# Nanobody substitutions against immunity protein Imm1

The target is immunity protein Imm1 from Actinokineospora.

Target sequence: MTLLAHYSPDDADGVVLATERDVDAFIERLHRDSLRYRARLLAQLYVEDDDSDTAPEIGLGIDHHQALLSYSGHGFDGIWVSTDGNGRPADEHELTFDFMGNLTEFPAHALLPLDRIRIALYDLLATNGQRPTTLDWAPLA

Starting nanobody, numbered sequentially along the chain: QVQLVESGGGLVQAGGSLRLSCAASGSSRRIIRMGWYRQAPGKQRELVAAILGRGFINYADSVKGRFTLSRDNAKNTVYLQMNSLKPEDTAVYYCNVLVGSEYWGQGTQVTVSS

Predicted structure:
């Protein structure tokens, strides 16, 4: 199955992610553009051909060599984000990620090493949009 | 082609409330972002509130706590509840929908009298 990724108006129809190589190329592109524009970027990923009311919506945020995932749909209430564990630092609040001018805030503790997020995206692709079990998740709100 | 139907604008006294509605139809593709922008005479169009996907809502600082954006996913409709309106909220409010391309409504006038 395939994912459809959006983050730039240059790809109005989205970028098709069918293989792990496609995931790797997309991450590299997102990372390079994030550095070029000096901005934390957010991409929105969907399962191609799933337009149901419960279809998952996945956010991929990137900040240097760290990344986060958000997940909603597929039987989960609300929005969930990746986490490094059960607690959050009291003095670390939210970081802003940019999706085509839409500024979205995520807790900084949602950021994980990029390689962990890469593996989670492989799992997401292989399971056709099931929430990856290779990460811990916390409710966003 | 996406069709946008806006409603709910008008004239209201300061401190009053209005509710804007925007229904999107005609797209077989997934709607990625829905929201409202506004433009006062002689100024650039600015974000008021937008919802990304099903849950990420971004508000302009000037409207936080006074405006509430909500979405009816079944109807592809967003609502902007505007409370505690101020004269500086006077503008044409435009519905904006992102599907791959952006689509804009015709705009609805909101006028807040002092």
């Amino acid at each position: 199955m395939t994912l459809l990724a959006h983050y730039s108006p240059d790809d109005a129809d989205g970028v098709v992610l069918a293989t792990e190589r496609d995931v790797d190329a997309f991450i590299e592109r997102l990372h390079r553009d994030s550095l070029r524009y000096r901005a934390r970027l957010l991409a929105q990923l969907y399962v191609e051909d799933d337009d149901s009311d419960t279809a998952p919506e996945i956010g991929l945020g990137i900040d240097h060599h760290q990344a986060l995932l958000s997940y909603s749909g597929h039987g989960f209430d609300g929005i969930w984000v990746s986490t490094d564990g059960n607690g959050r630092p009291a003095d670390e609040h939210e970081l802003t990620f940019d999706f085509m001018g839409n500024l979205t805030e995520f807790p900084a503790h949602a950021l994980l090493p990029l390689d962990r997020i890469r593996i989670a995206l492989y799992d997401l692709l292989a399971t056709n949009g099931q929430r990856p079990t290779t990460l811990d998740w916390a409710p966003l709100a | 082609q996406v069709q946008l139907v806006e409603s709910g604008g008008g004239l209201v006294q300061a401190g009053g409330s209005l509710r804007l509605s925007c229904a999107a139809s005609g797209s077989s593709r997934r709607i990625i972002r829905m929201g409202w922008y506004r433009q006062a005479p002689g100024k650039q169009r600015e974000l008021v509130a937008a919802i990304l996907g099903r849950g990420f809502i971004n508000y302009a600082d000037s409207v936080k706590g006074r405006f509430t954006l909500s979405r009816d996913n079944a109807k592809n409709t967003v609502y902007l509840q505007m409370n505690s309106l101020k004269p500086e909220d006077t503008a044409v409010y435009y519905c904006n929908v992102l599907v791959g391309s952006e689509y804009w409504g015709q705009g609805t006038q909101v006028t807040v009298s002092s």

All structures and binding outcomes here are computed predictions, and none has been measured experimentally.

## 1. L52F

Following L52F, the target is predicted to be bound less well than by the parent, the best design so far. The binder's L52, in CDR2, rests against target Q44 and F99. With phenylalanine, the complex cannot be modelled reliably. A rigid ring may be too bulky here, and leucine stays.

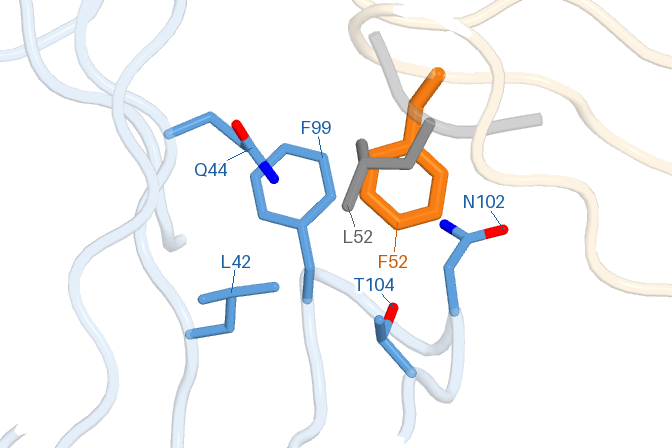
L52F beside target Q44, F99 and N102, with the old side chain gray, the new one orange and target residues blue. In every panel, a dashed line is a polar contact in that particular model; some don't hold up in repeat predictions, and the text doesn't count them.

## 2. L52I

The L52I variant is expected to leave the binder less able to bind. Its placement is uncertain, so there are no new contacts to read. Isoleucine matches leucine in size but branches closer to the backbone, which suggests that shape matters beside target Q44 and F99.

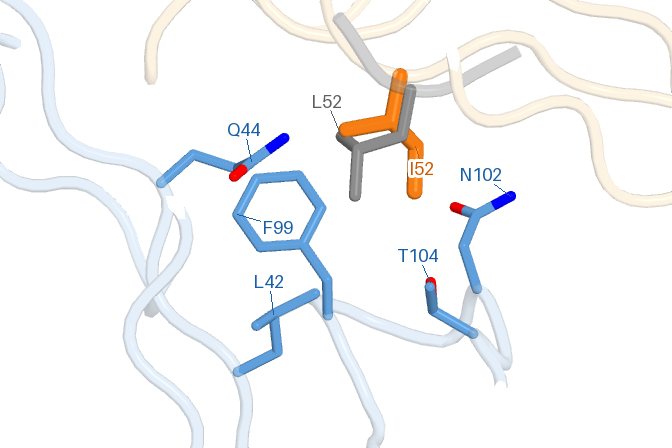
L52I near target Q44, F99 and T104.

## 3. F56N

The predicted verdict on F56N is detrimental. The binder's F56, also in CDR2, covers a largely hydrophobic patch formed by target I79, T104, F106 and L140. The variant has no dependable binding geometry, plausibly because a small polar amide is a poor partner for that surface.

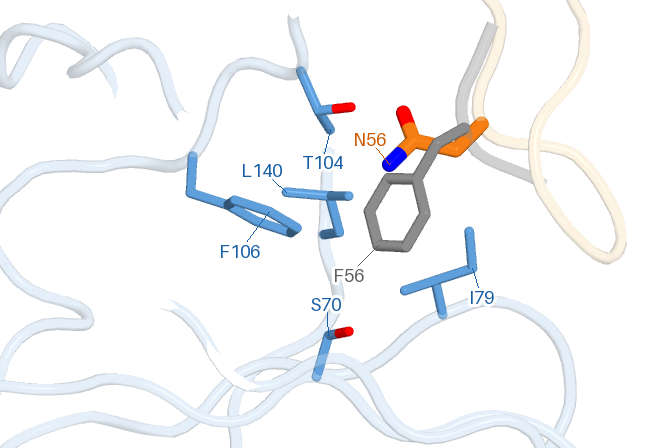
F56N with target I79, T104, F106 and L140.

## 4. R30K

With R30K, binding is predicted to weaken. The binder's R30, in CDR1, lies along target Y46 and hydrogen-bonds to the backbone of target V47 and D50. Lysine keeps the charge, yet gives no trustworthy complex. Arginine's broad, flat guanidinium group can reach neighboring carbonyls at once, which lysine's amine may not manage.

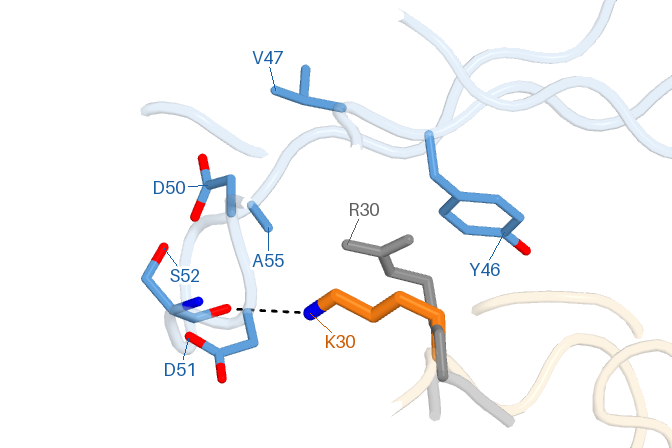
R30K beside target Y46, V47 and D50.

## 5. G55V

G55V is predicted to make the binder better able to bind. Glycine at this CDR2 position only grazes target I79, whereas valine sits against it, probably burying hydrophobic surface that was left exposed. The binder's R33 also gains a hydrogen bond to target N102. This variant becomes the parent.

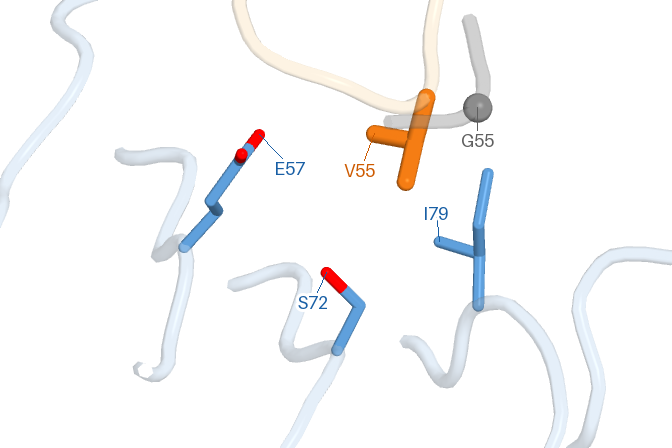
G55V with target E57, S72 and I79.

## 6. F56L

F56L is computed to be beneficial. In the current parent, the binder's F56 contacts target I79, T104 and F106, and leucine keeps I79 and T104 while giving up F106. The contacts alone do not explain the gain, though a smaller, still hydrophobic side chain may fit more comfortably. The parent now carries G55V/F56L.

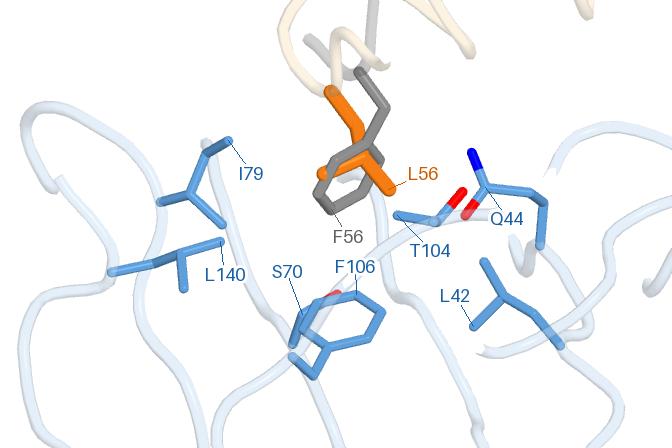
F56L against target I79, T104 and F106.

## 7. L52N

After L52N, the target is expected to be held less tightly. The parent's leucine touches target F99, while asparagine touches both F99 and Q44 and hydrogen-bonds to target T104.

Elsewhere, binder R33 loses its hydrogen bond to target N102, binder R54 loses one to the target D53 backbone, and binder L56 leaves target T104. The local gain seems to come at the expense of the surrounding fit, and L52 is kept.

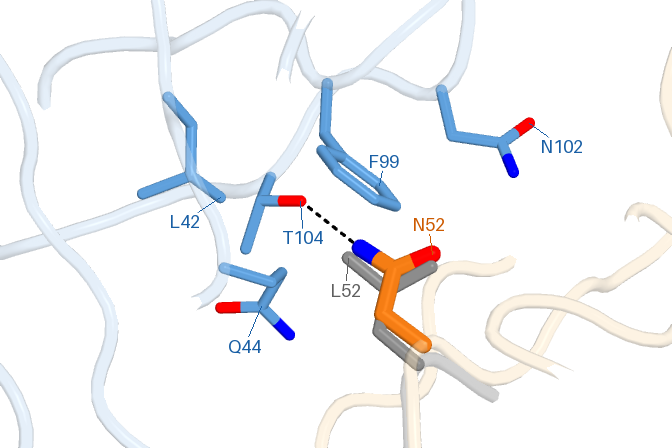
L52N among target Q44, F99 and T104.

## 8. R30Q

The R30Q variant is modelled as less able to bind. Glutamine only brushes target Y46 and makes none of arginine's hydrogen bonds to the backbone of target V47 and D50. Binder R54 also loses its bond to the target D53 backbone. A shorter, neutral donor apparently cannot stand in for arginine beside this acidic loop.

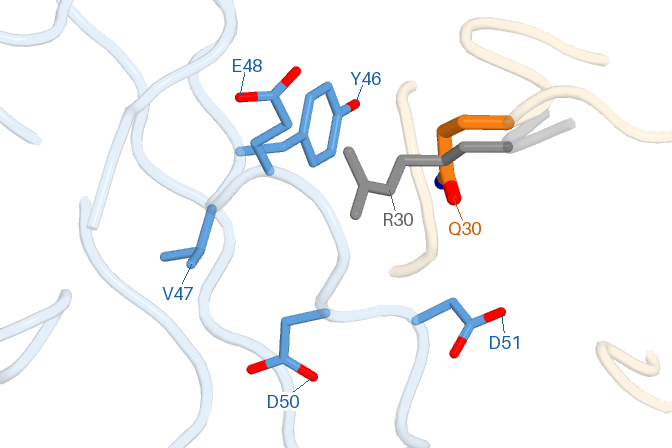
R30Q near target Y46, V47 and D50.

## 9. R30N

The prediction for R30N is strongly detrimental, and the binder can no longer be placed with any certainty. Asparagine is shorter still than glutamine, so it probably neither covers target Y46 nor reaches the backbone of target V47 and D50.

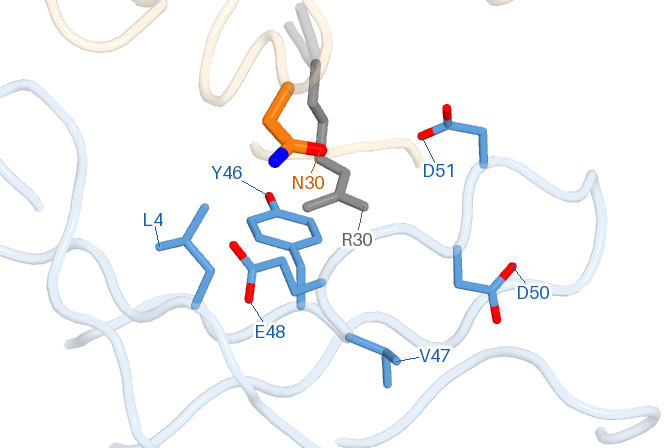
R30N with target Y46, V47, E48 and D50.

## 10. L56H

Following L56H, predicted binding is poorer than the parent's. Histidine keeps leucine's contacts with target I79 and T104 and adds target F106, while binder R33 loses its hydrogen bond to target N102. As with asparagine, polarity is the likely drawback on this patch, and reaching F106 does not make up for it. L56 stays.

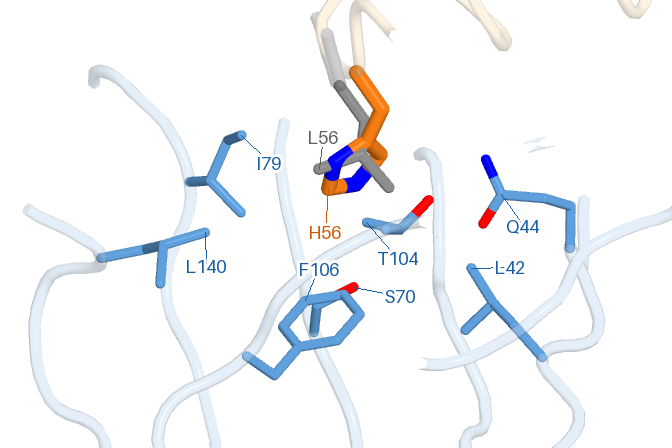
L56H beside target I79, T104 and F106.

## 11. N58Y

N58Y is expected to reduce the binder's ability to bind. The parent's N58, in CDR2, sits against target T104, and tyrosine contacts target L103 instead. Binder L98, in CDR3, gains contact with target F99, but binder R33 loses its hydrogen bond to target N102. The large ring may shift how the binder meets this strand.

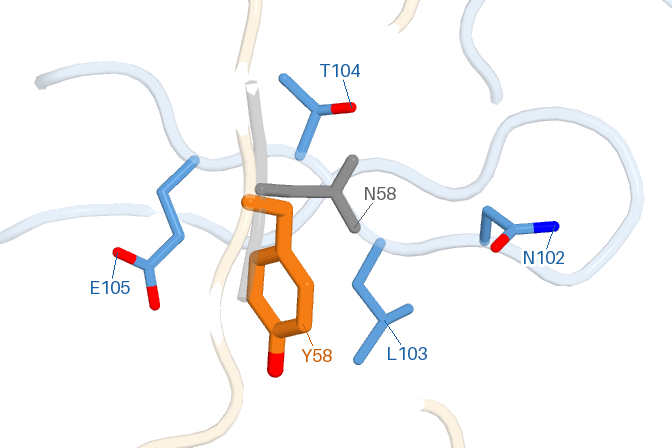
N58Y along target N102, L103, T104 and E105.

## 12. N58P

N58P is predicted to be highly detrimental. Where asparagine meets target T104, proline yields no reliable model of the complex. It has no backbone NH and restricts the chain's angles, so it may distort the binder's strand as well as removing the amide side chain. N58 remains.

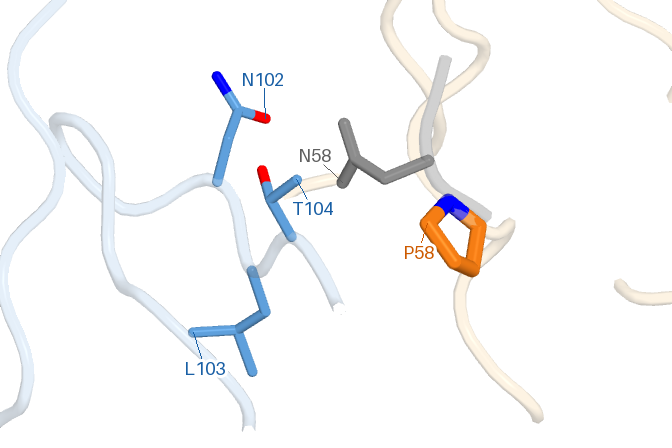
N58P near target N102, L103 and T104.

## 13. R33Y

With R33Y, the target is predicted to be bound more weakly. The binder's R33, in CDR1, hydrogen-bonds to the target M100 backbone and both touches and hydrogen-bonds to target N102. Tyrosine preserves the N102 interactions but not the M100 bond.

Binder Y37 gains a hydrogen bond to target N102, and binder L98 meets target F99. Since these additions do not compensate, the bond to the M100 backbone looks valuable.

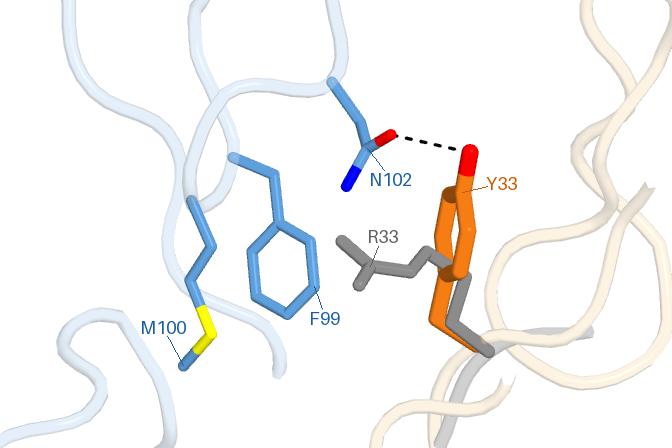
R33Y beside target F99, M100 and N102.

## 14. R30G

The R30G variant is expected to leave the binder far less able to bind. Glycine has no side chain to lay against target Y46 or to bond with target V47 and D50, and the modelled complex is unreliable. Added flexibility in CDR1 could compound the loss.

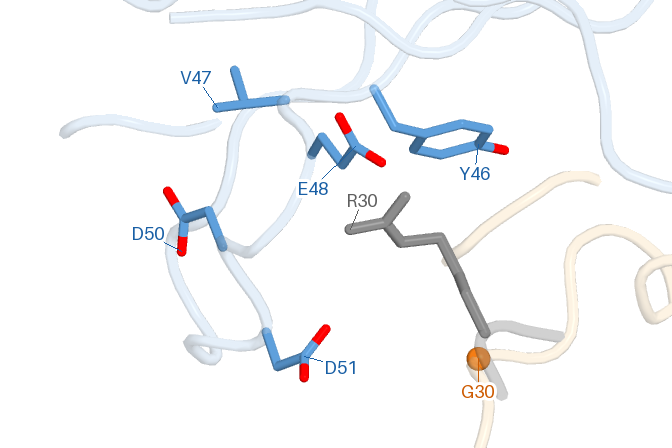
R30G with target Y46, V47 and D50.

## 15. V55Y

The computed verdict on V55Y is beneficial. Valine touches only target I79, whereas tyrosine keeps that contact and extends over target E57, S72 and G73. A broad ring with a hydroxyl plausibly suits this partly polar surface.

The gain comes even though binder R54 loses its salt bridge with target E57 and its hydrogen bond to the target A55 backbone. Y55 is carried forward alongside L56.

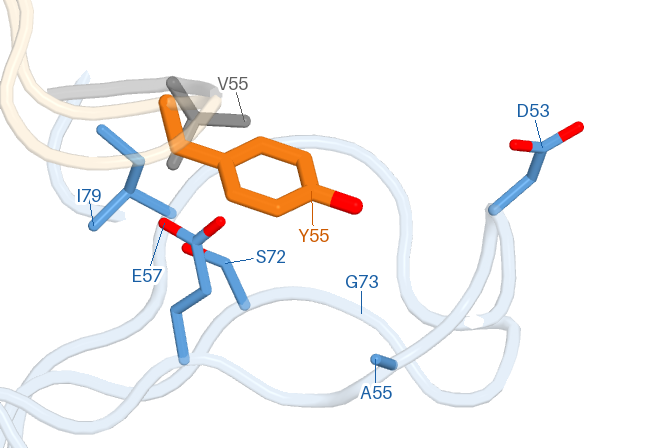
V55Y against target E57, S72, G73 and I79.

## 16. R33F

After R33F, weaker binding is predicted. Phenylalanine rests on target N102 but cannot make arginine's hydrogen bonds to that residue or to the target M100 backbone. Binder R30 also loses its bond to target V47, binder L52 leaves target N102, and binder Y55 trades target E57 for G78.

Binder R54 recovers its interactions with target A55 and E57, without rescuing the variant. Both aromatic replacements at position 33 lose the M100 bond, which supports keeping arginine.

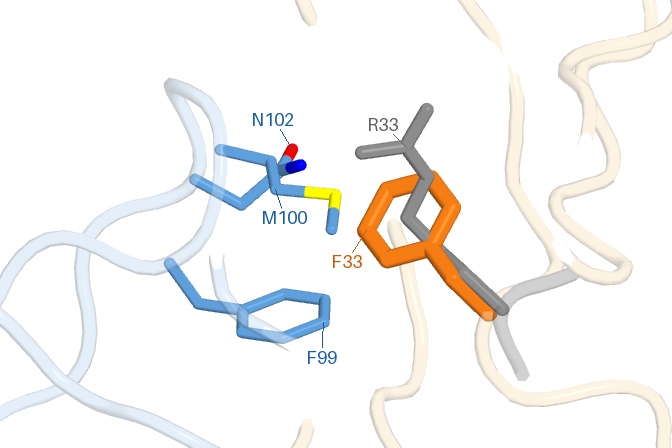
R33F near target F99, M100 and N102.

## 17. R30V

R30V is modelled as leaving the binder much less able to bind. Valine makes only glancing contact with target Y46 and cannot hydrogen-bond through its side chain to target V47 or D50. Binder L52 also loses contact with target Q44. A short hydrophobic group seems to supply neither the reach nor the polarity of arginine, which stays.

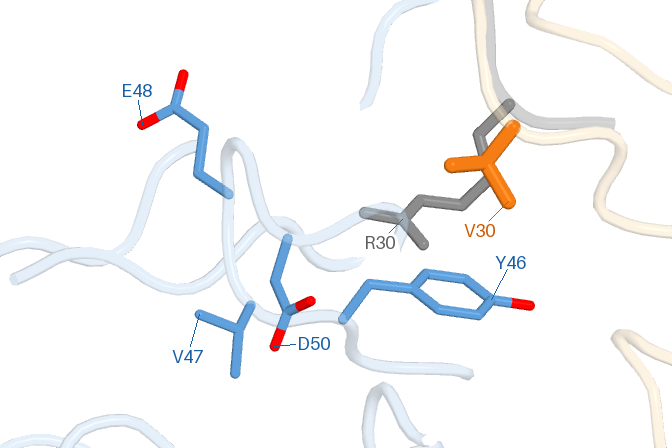
R30V beside target Y46, V47, E48 and D50.

## 18. Y55G

Y55G is predicted to be severely detrimental. Tyrosine's coverage of target E57, S72, G73 and I79 shrinks to faint contact with E57 and I79, and binder N58 loses a hydrogen bond to target T104.

Binder R33 gains contact with target N102, and binder R54 regains its target A55 hydrogen bond and E57 salt bridge. Filling the space at position 55 appears to be worth more than these interactions, so tyrosine is retained.

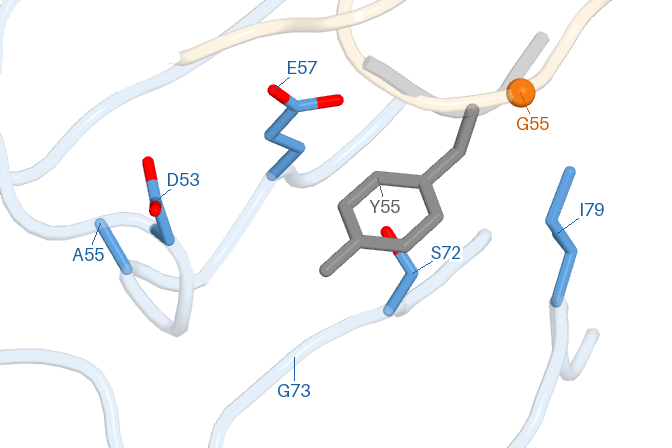
Y55G with target A55, E57, S72, G73 and I79.

## The final design

The best design overall is G55Y/F56L. It is predicted to bind far better than the starting nanobody, with moderate confidence in the modelled interface.

Final sequence: QVQLVESGGGLVQAGGSLRLSCAASGSSRRIIRMGWYRQAPGKQRELVAAILGRYLINYADSVKGRFTLSRDNAKNTVYLQMNSLKPEDTAVYYCNVLVGSEYWGQGTQVTVSS

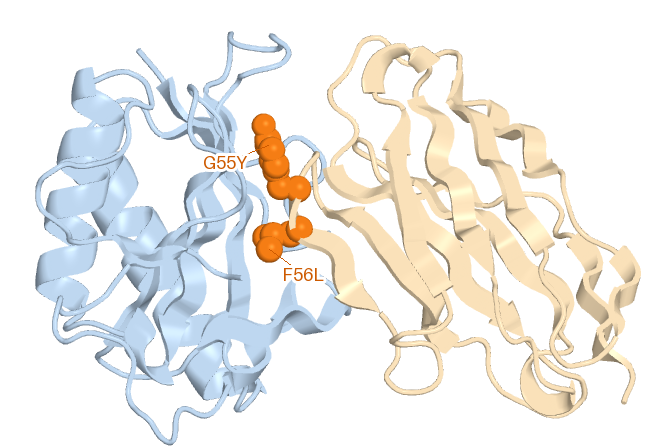
The whole final complex, with the target pale blue, the binder pale orange and the side chains changed by G55Y/F56L as orange spheres.

## What the predictions favor against Imm1

CDR1 and CDR2 carry the modelled interface. In CDR1, the predictions favor arginine at binder position 30, where it lies on target Y46 and bonds to the backbone of target V47 and D50. Even lysine falls short, and asparagine, glycine and valine fare worst. Arginine is also preferred to aromatic rings at position 33, where it bonds to target N102 and the M100 backbone.

In CDR2, position 55 favors a large side chain spanning target E57, S72, G73 and I79, with tyrosine ahead of valine and valine ahead of glycine. Position 56 favors a medium-sized hydrophobic residue against target I79 and T104, with leucine preferred to phenylalanine and polar residues disfavored. Position 52 favors leucine beside target Q44, F99 and N102, over phenylalanine, isoleucine or asparagine. Position 58 favors asparagine, bonded to target T104, over tyrosine and especially proline.

Other binder residues contribute contacts but were never varied. R29 and framework K64 form salt bridges with target D13 and E105, respectively, I32 sits against target H6, Y46 and F99, and R54 meets target E57 and the S52 backbone.

The predictions argue against replacing the arginines at binder positions 30 and 33, leaving position 55 empty, or accepting a new contact without checking what its neighbors lose.